Substitutions in a nanobody against a PhzF family protein

The target is a PhzF family phenazine biosynthesis protein from Pseudomonadota.

Target sequence: MYPVPEALLKGLSIPPKEVLVNQQAYVAVYESEQEIYALASVSEQLKTLGPHDVVVTAPGHSHDFVSRYFWPANGGDEDPVTGSIHAALAPLWAERLGKRELVAFQASQRGGLLYCSVEADHVFVSGQAVQYLEGIIEVPGGG

Starting nanobody, numbered sequentially along the chain: EVQLVESGGGVVQPGGSLRLSCVASRILSDDYVMAWYRQTPGNQRDWLATIQSDGTLNYADSVKGRFTVSRDNAKNTVYLQMNSLRPEDTALYYCRDAYKNYWGQGTLVTVSS

Co-folded model of the target and the binder:
Amino acid sequence: MYPVPEALLKGLSIPPKEVLVNQQAYVAVYESEQEIYALASVSEQLKTLGPHDVVVTAPGHSHDFVSRYFWPANGGDEDPVTGSIHAALAPLWAERLGKRELVAFQASQRGGLLYCSVEADHVFVSGQAVQYLEGIIEVPGGG
Amino acid sequence: EVQLVESGGGVVQPGGSLRLSCVASRILSDDYVMAWYRQTPGNQRDWLATIQSDGTLNYADSVKGRFTVSRDNAKNTVYLQMNSLRPEDTALYYCRDAYKNYWGQGTLVTVSS
């Protein structure tokens, strides 16, 4: 979407390549995982995007894709592992990478691996060694 | 439509300096995010630095302390001052209006003896 919300650009130290949006979050897409690791958020700016959260994502080297999740409009700073947003991220990267089985890394301070399987109208998301929410993709109006 | 034109590239010896300019064809709005990138053949564009309309500056670790971004509002121009240049700084350098997603065509910097 262009022009993008001003608060999104001012709230991320590195401008995204592409911005998408869904009911949960703005999806800021970057060229490289190095940008995901290096970027800084400005919570004061990002909170003005409420009710939407912000996820930043890029293709990865050791993983199919990486992400970070910021939710200052909804009571947090950075969420260490966000299973629910992977219902949107997994279809995005499945299409762009040409894969149905994906390994995602959420690059919070703790870090977290998520295993995604994408089917026609379902996404299955599971984590390593902890319980995560099972994600279901948004179904477009019957395709 | 905004056009961005980079200039100031050239050949320079290691340890040298260059100042790149990015001139916009129209006055940039009060709500802008201008950024510098560089690209070597076969690779993605690398982000280097950002300047926002409120003066906020951000730099990639690889150039922090060596490169400085600035703006001259009267000239509608953003600058990249590059000091202590190294051979690995050889690249095509781009400016970008990230708010509207406009890119310049780039200016070549070659750092070699």

All structures and binding effects here are computed predictions, not measurements.

If the binder is given K100Y, in CDR3, it will likely bind the target better. The lysine only grazes the target's Y2, whereas the tyrosine rests against the target's P3, and aromatic rings generally suit proline. Next door, binder Y99 gains side-chain contact and a backbone-to-backbone hydrogen bond with target V4, and binder Q52 bonds to the backbone of target L9. K100Y is carried forward.

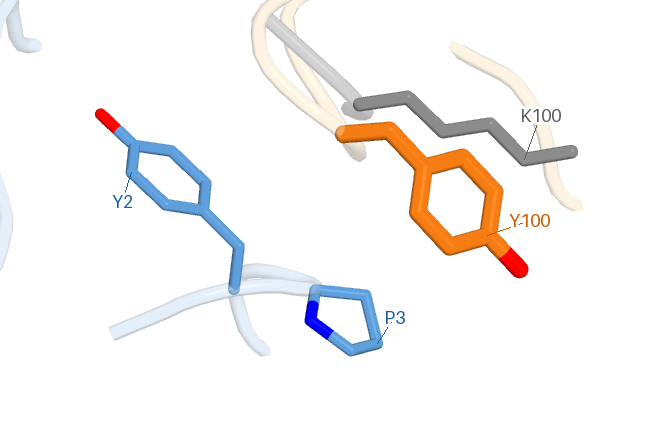
K100Y beside target Y2 and P3, with the old side chain in gray, the new one in orange and target residues in blue. The close-ups each come from a single predicted structure, whose polar contacts are dashed; the discussion ignores those that don't recur across predictions.

The variant carrying Q52W, in CDR2, is predicted to fall far short of the best design so far. The glutamine hydrogen-bonds to the backbone of target L9 and lies against target K10. With tryptophan the binder has no reliable placement, so new contacts cannot be read. The double ring may be too large for this spot, and Q52 stays.

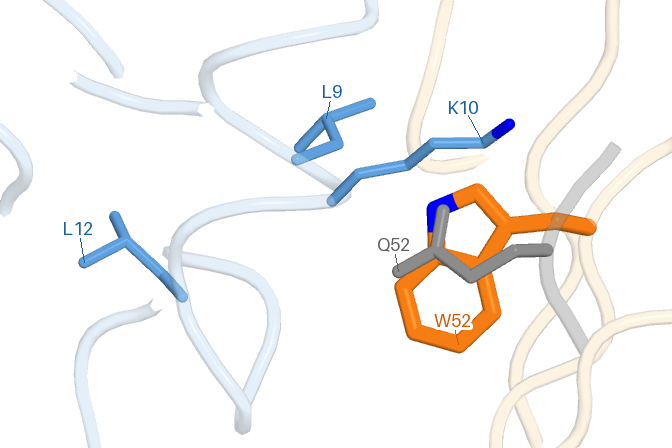
Q52W with target L9, K10 and L12.

Y100L pushes predicted binding downward. Unlike the tyrosine on target P3, the leucine finds no lasting partner. Binder Y99 also loses its hold on target V4, and framework W47 comes off target P15. A greasy side chain alone seems insufficient at position 100, which keeps its tyrosine.

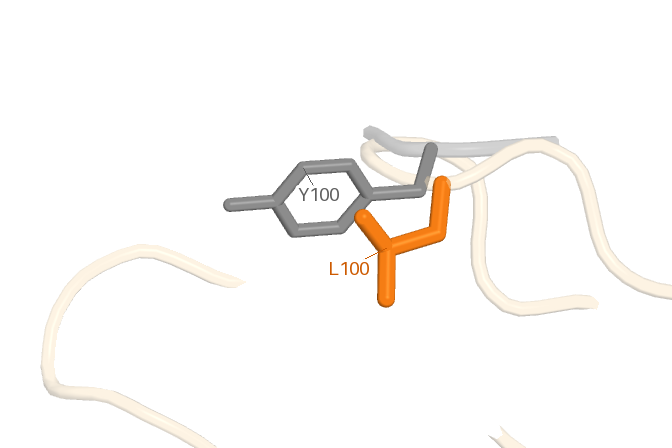
Y100L, with the old binder laid onto the new pose and no target residue near enough to draw.

V33M, in CDR1, leaves the nanobody a weaker binder in the model. The valine touches target L9, and the longer methionine also reaches target I14 and P15. Binder A35, W47 and T50 pick up contacts too, but W47 leaves target P15 and Y99 loses its backbone bond to target V4. The extra reach appears to cost more than it brings, so V33 remains.

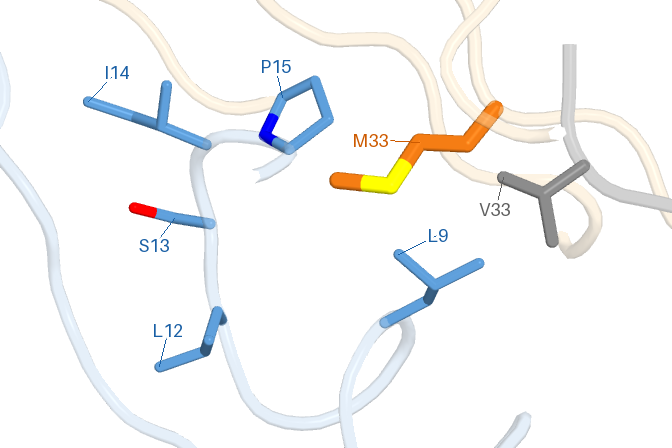
V33M among target L9, L12, S13, I14 and P15.

With D54W+Y99R in place, predicted binding falls. In CDR2, the aspartate's salt bridge to target K10 gives way to a tryptophan lying over target L9 and K10. In CDR3, the arginine forms a salt bridge with target E6 but gives up the tyrosine's contacts with target P3, V4 and L9. The binder shifts, and its V33 moves from target L9 to P15. This variant cannot apportion the loss, and neither substitution is kept.

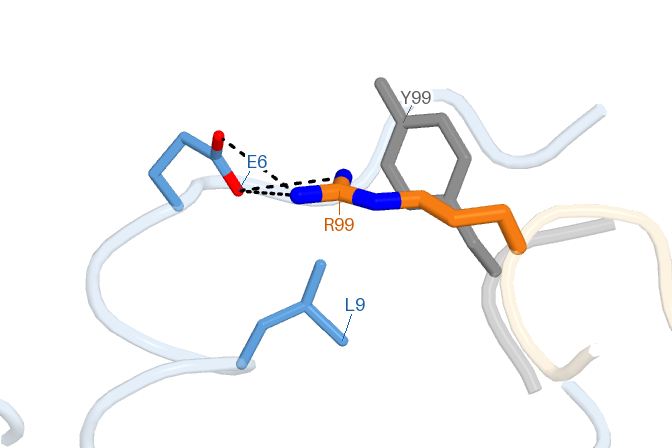
Y99R near target E6 and L9, with the old binder laid onto the new pose.

In silico, D54W alone should lower affinity for the target. The tryptophan again trades the salt bridge for contact with target L9 and K10, and the binder shifts much as before: its Y37 meets target E35 while its V33 leaves target L9. Y99R is therefore not needed for the shift. Charge pairing with the lysine seems worth more than covering it with a ring, and D54 stays.

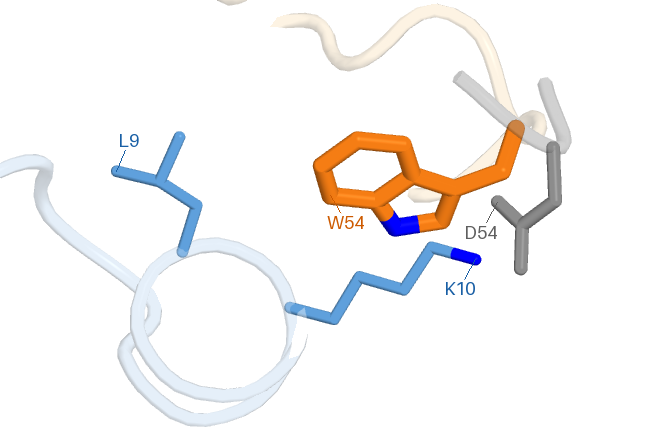
D54W against target L9 and K10.

Given D54N+Y99D, the binder will likely bind far worse. No dependable pose emerges. Asparagine keeps roughly the shape of D54 without the charge that pairs with target K10. Aspartate at 99 puts a negative charge where the tyrosine meets nonpolar target P3, V4 and L9, not far from acidic E6. Either could be responsible, and both are dropped.

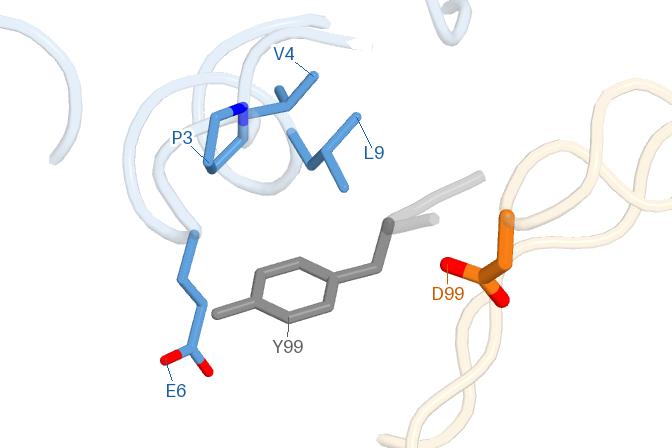
Y99D with target P3, V4, E6 and L9.

Carrying R96Y+A98K in CDR3, the binder is expected to underperform the best design so far by a wide margin. The arginine hydrogen-bonds to the backbone of target P16 and K17, and the alanine touches target P15. The variant cannot be placed with confidence. Tyrosine lacks arginine's array of hydrogen-bond donors, and lysine brings charge to a nonpolar patch, but their effects cannot be separated. Neither is retained.

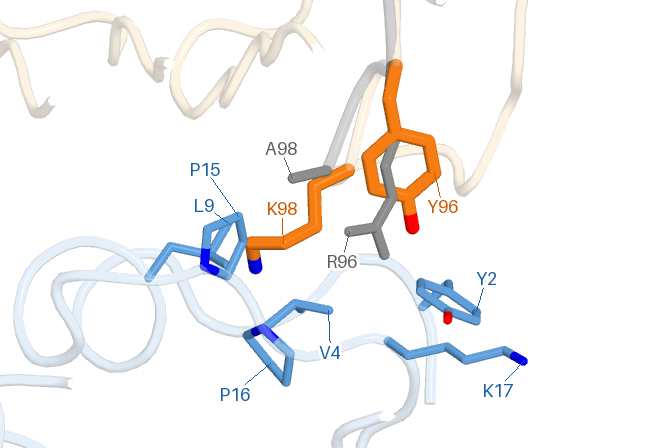
R96Y+A98K laid onto the earlier design's pose, near target V4, L9, P15, P16 and K17.

Q52F moves predicted binding upward. The glutamine's hydrogen bond to the backbone of target L9 goes, but the phenyl ring lies across target E6, L9 and K10. Framework R45 gains backbone hydrogen bonds to target K17 and E31, while binder N58, A98 and Y99 shed some contact. A single ring plausibly covers the leucine and the aliphatic stems of its charged neighbours on this helix, where tryptophan may not fit. Q52F joins K100Y in the best design so far.

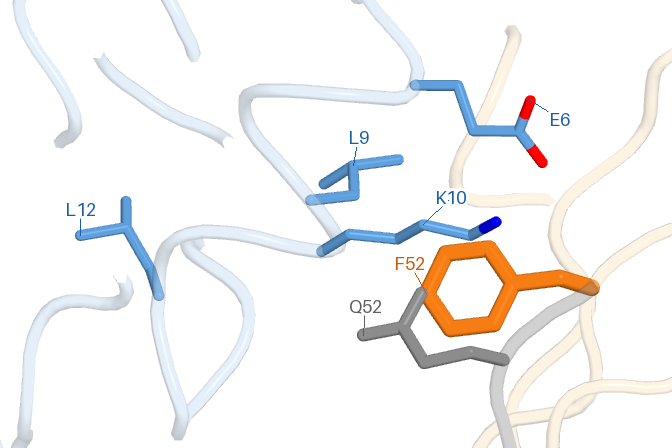
Q52F against target E6, L9, K10 and L12.

D54P+Y100S makes for a much weaker binder in the model, with no trustworthy pose. D54 sits near the like charge of target E6, but it also supplies the salt bridge to target K10, which proline cannot make. Serine removes the ring that rests on target P3. Both losses could matter, and the pair is discarded.

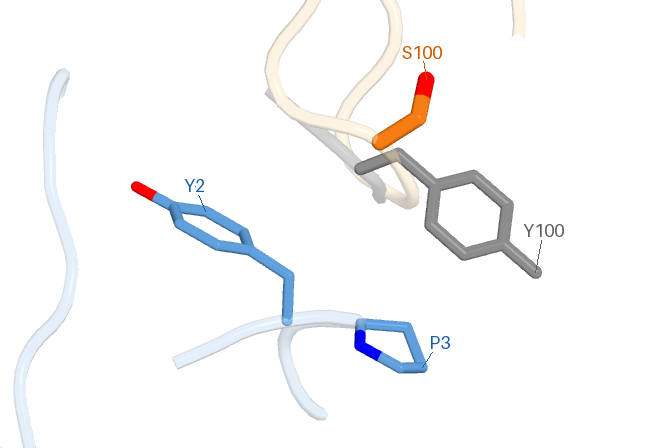
Y100S laid onto the earlier design's pose, beside target Y2 and P3.

With D54Y in place, predicted binding drops sharply. The model finds no settled position for the binder. Any relief from removing an acid near target E6 is apparently outweighed by losing the partner for target K10, in line with D54W. The aspartate is kept.

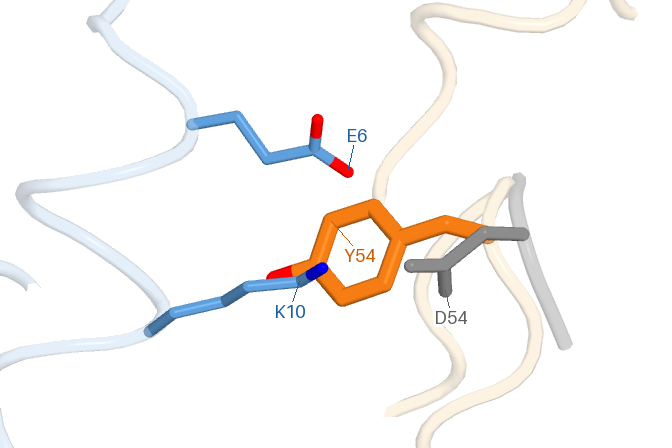
D54Y laid onto the earlier design's pose, near target E6 and K10.

By computation, R96Y+Y100F should reduce affinity. The tyrosine at 96 leans on target P15 and K17 but lacks the arginine's hydrogen bonds to the backbone of target P16 and K17. The phenylalanine at 100 does not hold on to target P3. The binder shifts, with its V33 leaving target L9 for P15 and its Q44 losing contact with target E31. Neither substitution can be singled out, and neither goes forward.

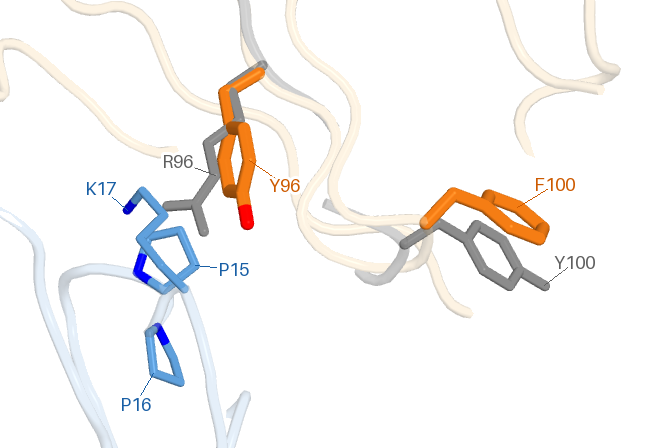
R96Y+Y100F near target P15, P16 and K17, with the old binder laid onto the new pose.

If the binder takes V33F, it will likely bind the target far worse. The phenylalanine touches target L9 just as the valine does, with no new partner to show for its bulk, and framework R45 loses its contacts with target K17. Together with V33M, this suggests that a larger residue here disturbs how the rest of the binder sits. The valine stays.

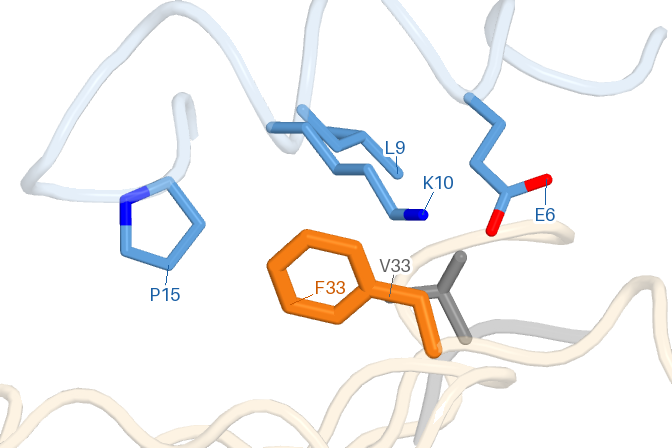
V33F with target E6, L9, K10 and P15.

The R96I variant is predicted to trail the best design so far badly. An isoleucine side chain cannot donate the arginine's hydrogen bonds to the backbone of target P16 and K17, and the binder no longer has a credible pose. With only this position changed, the result points to the arginine as an anchor, and it is retained.

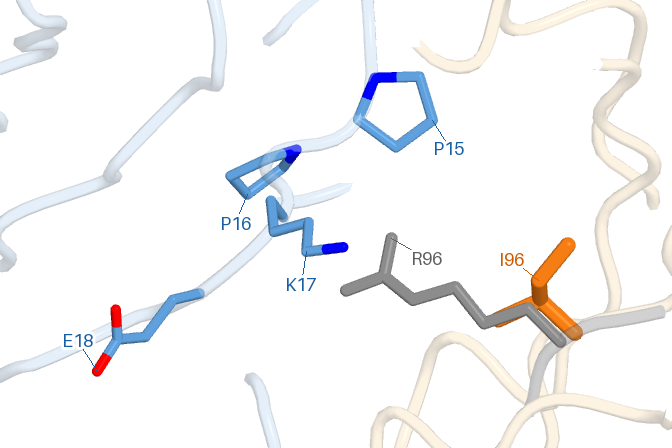
R96I beside target P15, P16, K17 and E18.

Y100F nudges the side chain's chemistry by only a hydroxyl, yet sends predicted binding down. The ring still rests on target P3, while framework R45 loses side-chain contact with target K17 and its backbone bond to target E31. The tyrosine shows no hydrogen bond to the target, so the contacts do not explain why its hydroxyl matters. Y100 remains.

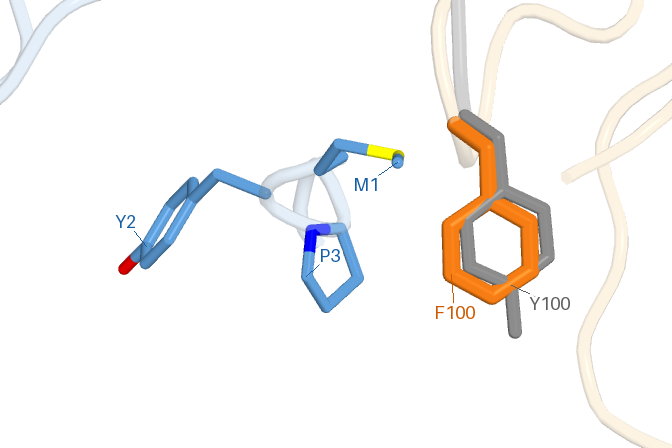
Y100F beside target M1, Y2 and P3.

A98L+Y99L leaves the nanobody a stronger binder in the model. The alanine only skims target V4 and L9, whereas leucine at 98 fits against target L9 and P15, plausibly filling a nonpolar gap. Leucine at 99 gives up the tyrosine's contact with target P3 but keeps the backbone bond to target V4. Binder V33 and S53 newly engage target E6, while binder Y37 and R45 lose contacts with target K17. The gain belongs to the pair, and both are carried forward.

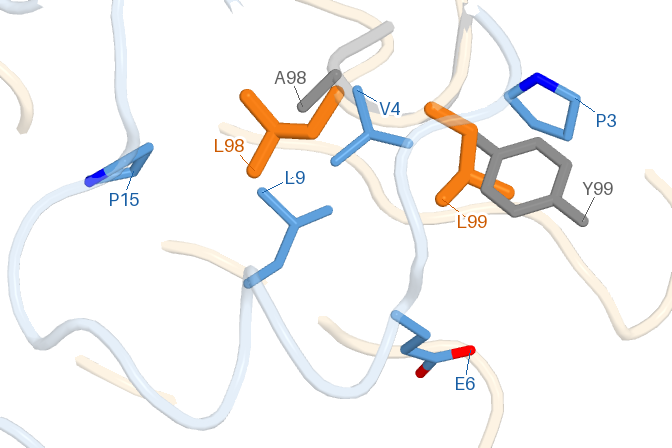
A98L+Y99L among target P3, V4, E6, L9 and P15.

With L98I in place, predicted binding falls steeply. The isoleucine still touches target L9 and P15, but binder L99 trades its backbone bond to target V4 for side-chain contact, and binder F52 comes off target E6. Branching next to the backbone may distort the CDR3 loop, so shape seems to count as well as hydrophobicity. L98 stays.

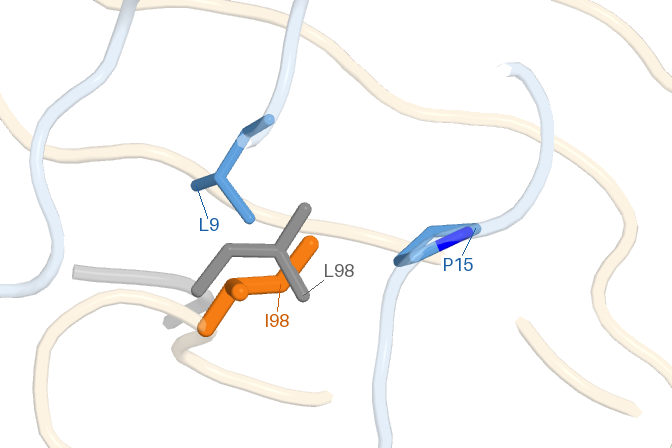
L98I with target L9 and P15.

In silico, V33P+N101R should greatly lower affinity. Proline keeps the valine's contacts with target E6 and L9. In CDR3, the asparagine rests on and hydrogen-bonds to target Y2, whereas the arginine bonds to that residue's backbone and leans on target V4. These modest changes do not account for so large a drop, although proline could strain CDR1. Both substitutions are dropped.

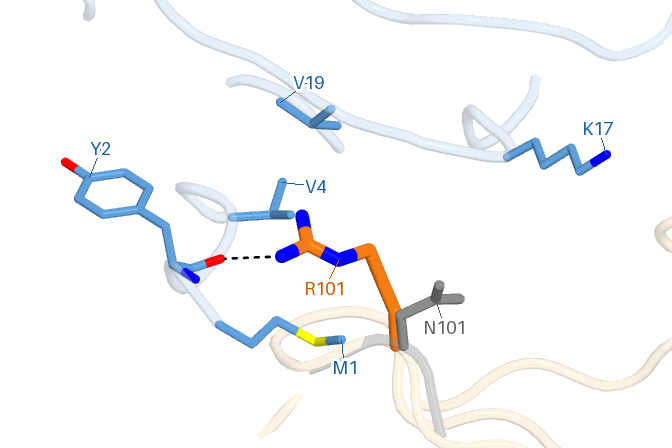
N101R among target M1, Y2, V4, K17 and V19.

The best design overall carries Q52F+A98L+Y99L+K100Y. It is predicted to bind far better than the starting nanobody, with a confidently modelled interface.

Final sequence: EVQLVESGGGVVQPGGSLRLSCVASRILSDDYVMAWYRQTPGNQRDWLATIFSDGTLNYADSVKGRFTVSRDNAKNTVYLQMNSLRPEDTALYYCRDLLYNYWGQGTLVTVSS

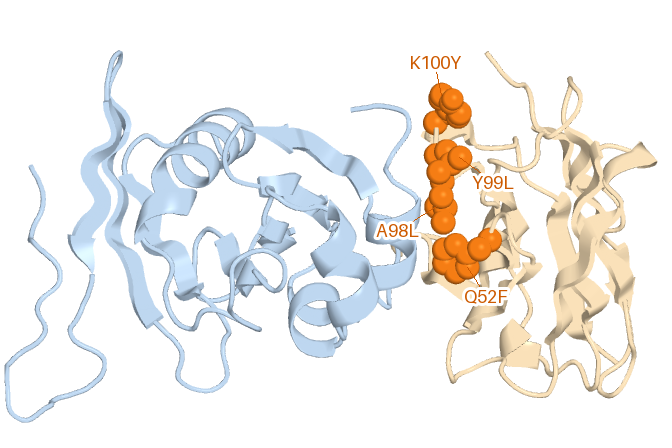
The final complex, with the target in pale blue, the binder in pale orange and side chains that differ from the start as orange spheres.

The predictions favor a binder that covers the target's L9 and P15 with closely fitted nonpolar side chains. That means phenylalanine at binder position 52, across target E6, L9 and K10, a small valine at 33, and leucine at 98, tested together with leucine at 99. Framework W47 also covers target P15. Along the target's N-terminal stretch, the favored arrangement has binder Y100 on P3, the backbone of binder residue 99 bonded to V4, and binder N101 on Y2.

Polar anchors surround this patch. The predictions favor an aspartate at binder position 54 to pair with target K10, and an arginine at 96 to donate hydrogen bonds to the backbone of target P16 and K17. Binder S53 bonds to target E6, and framework Q44 to target S32 and E35, though neither was varied.

The predictions disfavor replacing D54 or R96, enlarging V33, placing tryptophan at 52 or isoleucine at 98, and swapping Y100 even for phenylalanine. Charged residues at 98, 99 and 101 appear only in losing pairs, so the case against them is weaker. Added contact alone is a poor guide on this target, and a new side chain is best judged by whether the existing anchors survive around it.